The target is a DUF2845 domain-containing protein from Methylobacterium.

Target sequence: MRAVWKARRRKPLSLKYGSADIADRILSGRMWEGMTAEMLRDSWGDPTHVRRQLHKTRTTEIWRYVRTGRTRLGNRIIIENGVVVGFEHP

Starting binder sequence: MSKETLAEVLEVIEAVISGASSVSRTLPDGTVITATRVLKPSGDKVLRIRIIGSNMSISEEDLERIEKLVERAMEELGLDSVILDFRRLR

The two are predicted to dock like this:
């Protein structure tokens, strides 16, 4: 990603999330526990595989990405009620 | 997703609500939609909906429509949970 495109995204992301720190983390391609699924999509793009399990009072998701230059799905990213809560090795 | 793919997903879910234990559809573009009722060893009644497509992009609007019908299915079929399994190829 060219530096010009990163600079253009910073202000919209800061406004979207109300935080320059969050915007900078997203632009750096960071992932962290406590981020929302929407933030993760802004940081890493659309996942390759989503398993979404709906219960009556909660929703659990597992997101997996195929890393650049690989064909196998990566580690499982655990999302509960729209928030990243952990990562699991396959 | 395309309007055609969304319509087929909703039709597959409707078929399960109407009594089908397993439904599978393959669309002209190669997208495969399956829905299967599963009774887990725990006794949990689960509906698994799997959508696999090379150009799959699911908007929040599409997901909301699917989940609205899924909530109805959970109520009418007495399901403990529903698994939505989306796999996209990049």
């Amino acid at each position: 990603m060219r530096a010009v495109w990163k600079a253009r995204r910073r202000k919209p992301l800061s406004l979207k999330y109300g935080s320059a720190d969050i915007a900078d983390r997203i632009l750096s391609g960071r992932m962290w526990e406590g981020m929302t699924a929407e933030m993760l999509r802004d940081s890493w793009g659309d996942p390759t595989h989503v398993r979404r399990q709906l219960h009556k009072t909660r929703t659990t998701e597992i997101w997996r990405y195929v890393r650049t230059g690989r064909t196998r799905l990566g580690n499982r990213i655990i999302i509960e009620n729209g928030v990243v809560v952990g990562f699991e090795h396959p | 997703m395309s309007k055609e793919t969304l319509a087929e997903v909703l039709e597959v879910i409707e078929a399960v609500i109407s009594g089908a234990s397993s439904v599978s559809r393959t669309l002209p573009d190669g997208t495969v939609i399956t829905a299967t009722r599963v009774l887990k060893p725990s006794g949990d009644k689960v509906l698994r909906i799997r959508i696999i497509g090379s150009n799959m992009s699911i908007s929040e609007e599409d997901l909301e429509r699917i989940e609205k019908l899924v909530e109805r299915a959970m109520e009418e079929l007495g399901l403990d949970s529903v698994i939505l399994d989306f796999r996209r190829l990049r």

All structures and outcomes here are computed, and none has been checked by experiment.

The first mutant combines p.Leu84Asp and p.Arg88Phe in the binder's fourth strand. Leu84 pairs backbones with target Arg52 and packs against Arg52 and Leu54, while Arg88 pairs with target Thr48. The modelled interface deteriorates, and no reliable pose emerges. Placing a charge at a hydrophobic contact may be costly, but neither mutation is tested alone.

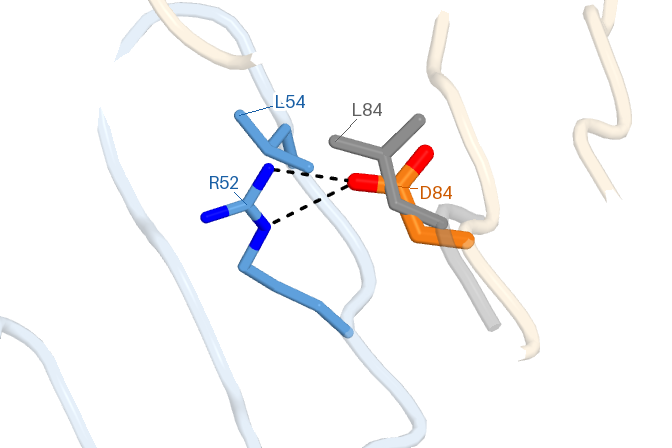
Binder p.Leu84Asp beside target Arg52 and Leu54, with the old side chain gray, the new one orange and target residues blue. In every panel, a dashed line is a polar contact in that particular model; the text counts only contacts that most of the models share.

Next come p.Val46Arg, p.Glu67Ala and p.Ile83Thr. Val46, in the third strand, has no steady contact. Glu67, in the second helix, forms a salt bridge with target Arg52 and touches Leu54, and Ile83 lies against target Arg51 and Gln53. Predicted binding is about the same. Arg46 stays unengaged, Ala67 loses the bridge, and Thr83 keeps Arg51 while hydrogen-bonding to Gln53. New bonds from binder Ser57 and Ile58 to target Asp46 and Arg41 may offset the loss.

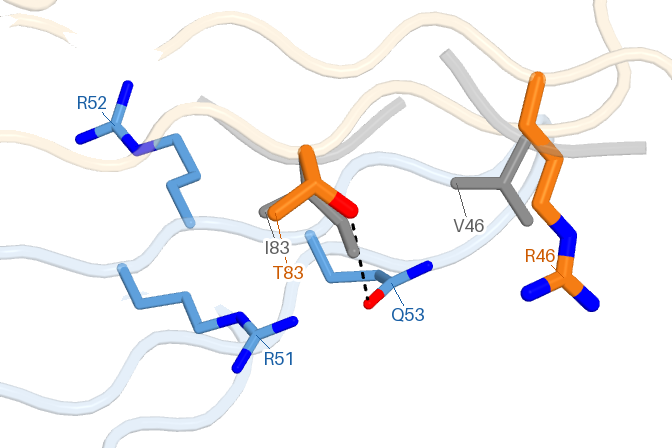
Binder p.Ile83Thr and p.Val46Arg, with target Arg51, Arg52 and Gln53.

The mutations p.Met74Ile and p.Val82Ile alter a helix residue resting on target His55 and a strand residue paired with target Leu54. This mutant underperforms in silico and cannot be placed confidently. Both changes are conservative, and there are no contacts to explain the result.

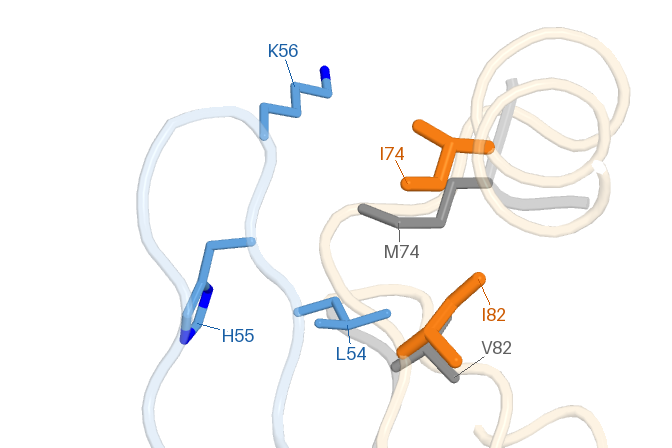
Binder p.Val82Ile and p.Met74Ile near target Leu54, His55 and Lys56.

With p.Glu67Asp and p.Asp85Val, the acid facing target Arg52 is shortened, and a strand residue that hydrogen-bonds to and packs against target His49 turns hydrophobic. The pair is predicted to stabilize the complex and becomes the best design so far. Asp67 keeps the salt bridge and the Leu54 contact, while Val85 retains only the packing. Valine's preference for strands may help, although the credit cannot be divided.

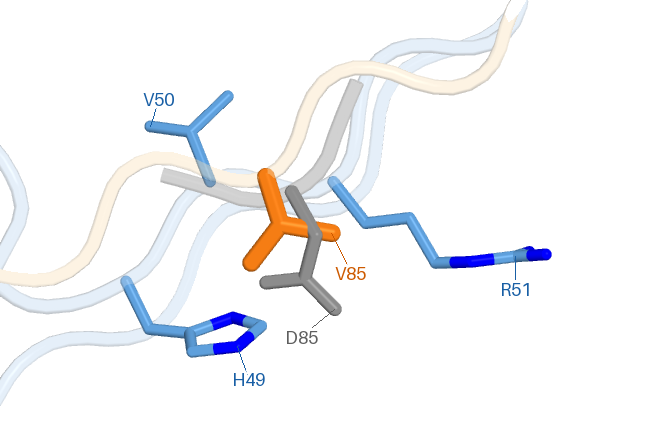
Binder p.Asp85Val with target His49, Val50 and Arg51.

On this background come p.Ile58Arg, p.Leu63Ile and p.Phe86Ala. The backbone of loop residue Ile58 bonds to target Arg41, helix residue Leu63 grazes target Arg52, and Phe86 both pairs with and covers target Val50. The modelled interface holds level, and the mutations are dropped. Arg58 forms salt bridges with target Asp42 and Asp46 but approaches the positive Arg41. Ile63 changes little, and Ala86 keeps only the backbone bond, so gains and losses may cancel.

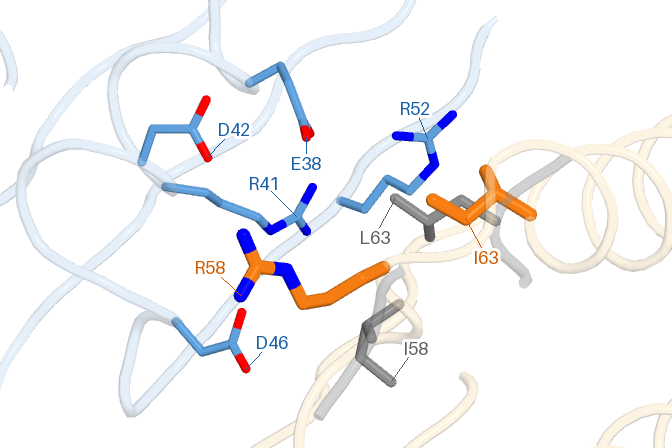
Binder p.Ile58Arg and p.Leu63Ile, with target Glu38, Arg41, Asp42, Asp46 and Arg52.

The following mutant carries p.Ile83Arg and p.Arg88Tyr. Ile83 sits on target Arg51 and Gln53, while Arg88 bonds to the target backbone at Asp46 and Thr48. Predicted binding is weaker than for the best design so far. Arg83 hydrogen-bonds to Gln53 but brings positive charge beside Arg51, and Tyr88 loses the Asp46 bond. Either could account for the decline.

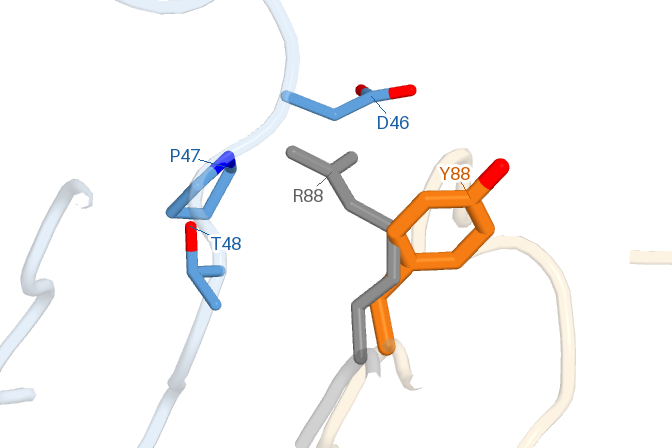
Binder p.Arg88Tyr with target Asp46, Pro47 and Thr48.

Pairing p.Asp67Glu with p.Ile83Thr lengthens the acid bridging to target Arg52 and shrinks the side chain on target Arg51 and Gln53. The modelled interface deteriorates sharply. Yet Glu67 keeps its contacts, and Thr83 touches Arg51 and bonds to Gln53, as it did in the earlier neutral mutant. The contacts do not explain so large a drop.

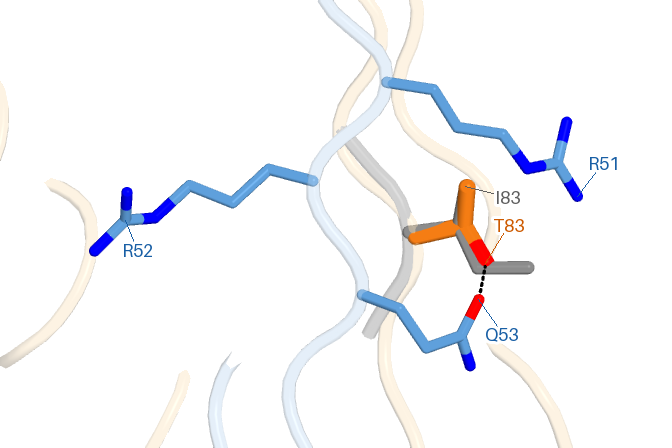
Binder p.Ile83Thr with target Arg51, Arg52 and Gln53.

Both p.Asp67Gln and p.Leu84Phe concern target Arg52, which forms a salt bridge with Asp67 and packs against Leu84. Together they are predicted to destabilize the complex. Neutral Gln67 has no lasting contact, and Phe84 keeps its backbone bond but packs against target Leu54 instead. Weaker side-chain engagement of Arg52 is a plausible cause, though the bridge was lost once before without a net penalty.

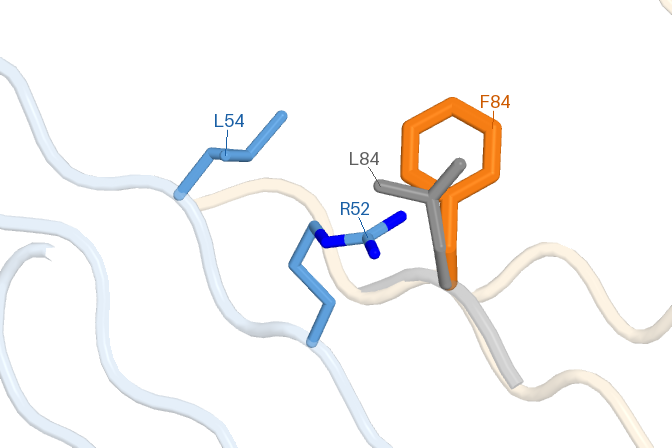
Binder p.Leu84Phe beside target Arg52 and Leu54.

Next, p.Ile58Tyr, p.Val85Tyr and p.Phe86Asn replace binder residues that meet target Arg41, His49 and Val50, respectively. The mutant underperforms in silico. Tyr58 trades a backbone bond to Arg41 for packing, Tyr85 moves to target Arg51, and Asn86 stays paired with Val50 without covering it. Binder Arg88 also loses its bond to target Asp46, so the cost may be spread out.

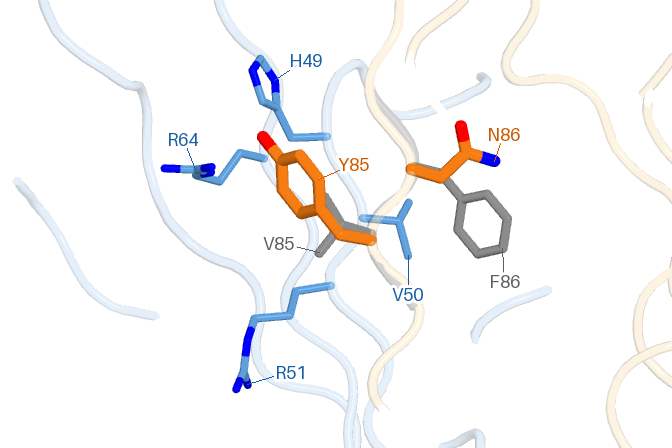
Binder p.Phe86Asn and p.Val85Tyr, with target His49, Val50, Arg51 and Arg64.

Another combination is p.Ile58Met, p.Ile83Arg and p.Val85Tyr, where the old residues bond to target Arg41, pack on Arg51 and Gln53, and pack on His49, respectively. Predicted binding is weaker. Met58 preserves the backbone bond, but Arg83 again sits near Arg51 and Tyr85 only brushes His49 and Val50. Charge repulsion and a poorly seated ring are likely contributors.

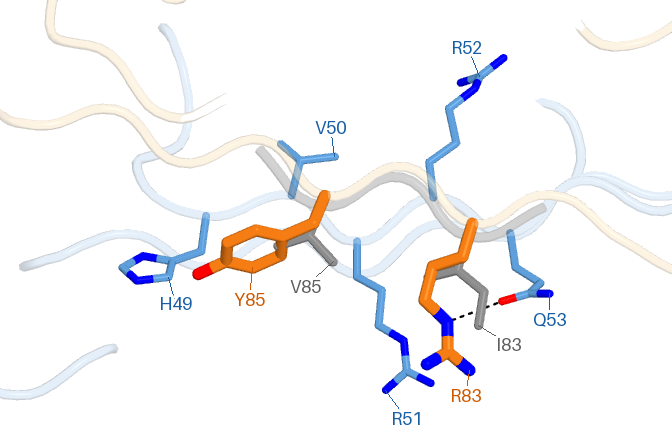
Binder p.Ile83Arg and p.Val85Tyr along target His49 to Gln53.

The mutations p.Ser18Arg, p.Asn55Asp and p.Ser57Ala fall in the binder's first helix and a loop. Of the old residues, only Ser57 has a steady contact, a hydrogen bond to target Asp46. The modelled interface improves, making this the best design so far. Arg18 and Asp55 remain unengaged and Ala57 makes only faint contact, but binder Met56 now bonds through its backbone to target Arg41 and packs against Asp46 and Pro47. The loop may have settled more favorably.

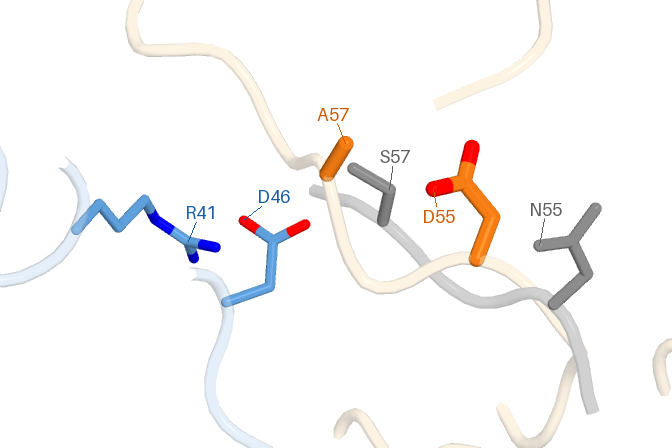
Binder p.Ser57Ala and p.Asn55Asp near target Arg41 and Asp46.

Then come p.Met56Asn and p.Val70Ala. Met56 bonds to target Arg41 and lies across Asp46, Pro47, His49 and Val50, while helix residue Val70 packs against target Leu54. Predicted binding is stronger, and both mutations are carried forward. Asn56 lets go of the target, and Ala70 hardly reaches Leu54. However, binder Ala57 packs against Asp46, Ile58 regains its bond to Arg41, and Glu60 forms a salt bridge with Arg41 and no longer crowds target Glu38. This better charge pairing probably outweighs the lost packing.

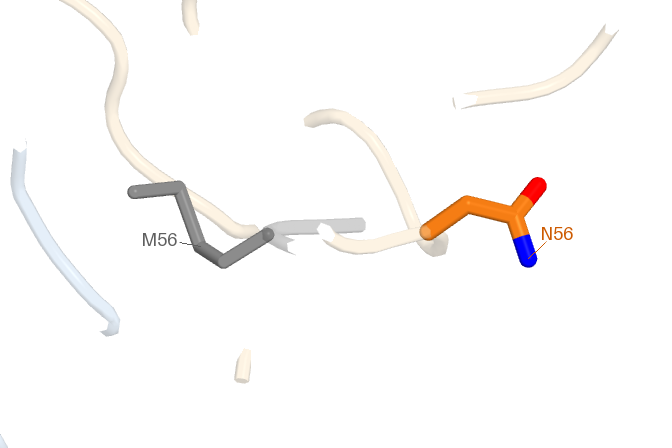
Binder p.Met56Asn, with the old binder laid onto the new pose and no target residue close enough to draw.

In the mutant with p.Asp80Trp and p.Arg88Asn, the replaced residues are a loop acid skimming target Leu54 and His55 and the arginine that pairs with and packs against target Thr48. It underperforms badly in silico. Trp80 packs against His55 and Asn88 keeps both Thr48 interactions, so the contacts leave the loss unexplained.

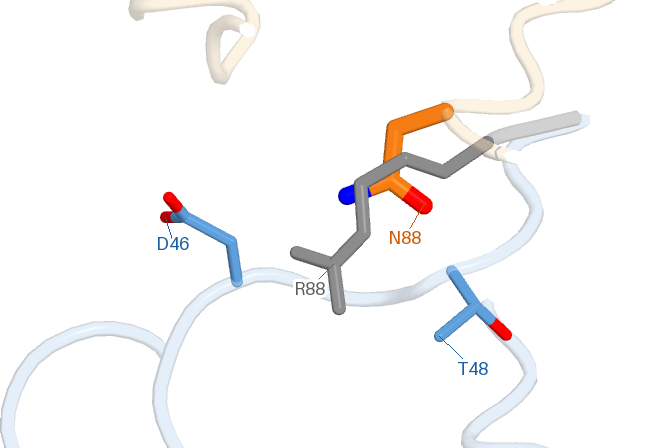
Binder p.Arg88Asn with target Asp46 and Thr48.

The pair p.Ala57Val and p.Phe86Ile changes the loop residue on target Asp46 and the strand residue paired with target Val50. Predicted binding is much weaker. Both local contacts survive, but binder Ile58 and Glu60 release target Arg41, and binder Lys40 approaches the like-charged target Arg51. The branched side chains may displace the binder enough to spoil these charge pairings.

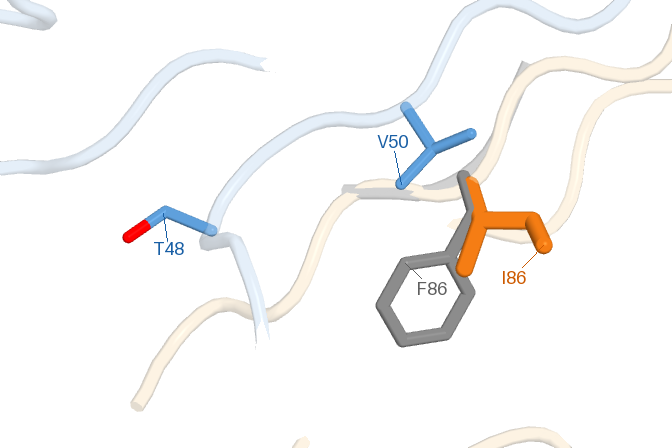
Binder p.Phe86Ile with target Thr48 and Val50.

With p.Leu79Ala and p.Leu84Met, one leucine lightly touching target Lys56 and another paired with target Arg52 are replaced. They are predicted to destabilize the complex greatly. Ala79 loses contact, while Met84 adds packing against Arg52 and Leu54. Binder Asn56 gains bonds to target Arg41, Pro47 and Thr48, but the contacts of Ala57, Ile58 and Glu60 disappear. Losing that arrangement around Arg41 again seems costly.

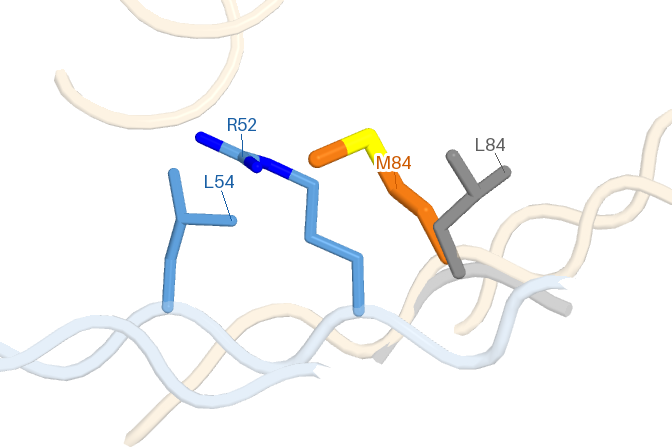
Binder p.Leu84Met beside target Arg52 and Leu54.

The mutations p.Glu71Asp and p.Asp80Ser alter a helix residue and a loop residue that each graze target Leu54, with Asp80 also near His55. The modelled interface deteriorates. The pose shifts, with Asp71 bonding to target His89 and Ser80 brushing His89 and Pro90. These peripheral acids may help position the binder.

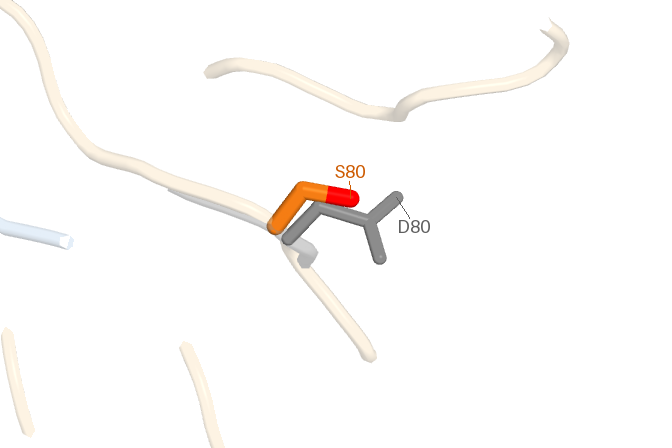
Binder p.Asp80Ser, with the old binder laid onto the new pose and no target residue near enough to show.

The best design overall carries p.Ser18Arg, p.Asn55Asp, p.Met56Asn, p.Ser57Ala, p.Glu67Asp, p.Val70Ala and p.Asp85Val. It far outperforms the starting binder in silico, with a confidently predicted interface.

Final binder sequence: MSKETLAEVLEVIEAVIRGASSVSRTLPDGTVITATRVLKPSGDKVLRIRIIGSDNAISEEDLERIDKLAERAMEELGLDSVILVFRRLR

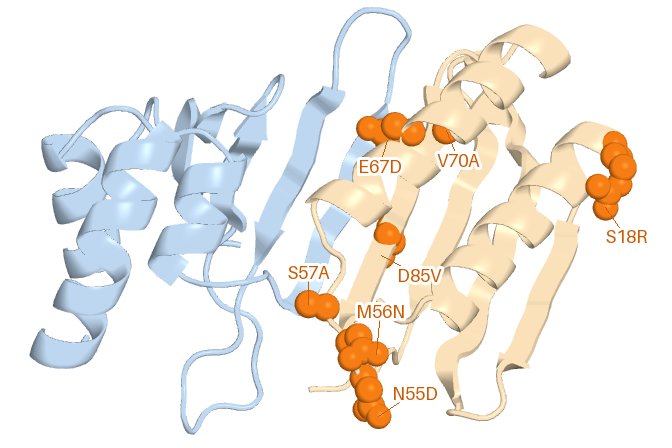
The final complex, with the target pale blue, the binder pale orange and side chains that differ from the start as orange spheres.

The predictions favor a binder strand whose Val82, Leu84, Phe86 and Arg88 pair backbones with target Leu54, Arg52, Val50 and Thr48. Along it, they favor a small polar Ser81 and hydrophobic Ile83 against target Gln53 and Arg51, respectively, and a compact valine at binder position 85. The binder's second helix supplies acids for the target's arginines, Asp67 for Arg52 and Glu60 for Arg41, with hydrophobic Leu63 and Met74 resting on target Arg52 and Leu54. In the loop, a small Ala57 fits against target Asp46 while the Ile58 backbone holds Arg41.

Although the mutations were only tested in groups, the predictions argue against arginine at binder position 83, tyrosine at 85, replacing Leu84 or Arg88, and changes that pull Ile58 and Glu60 away from target Arg41.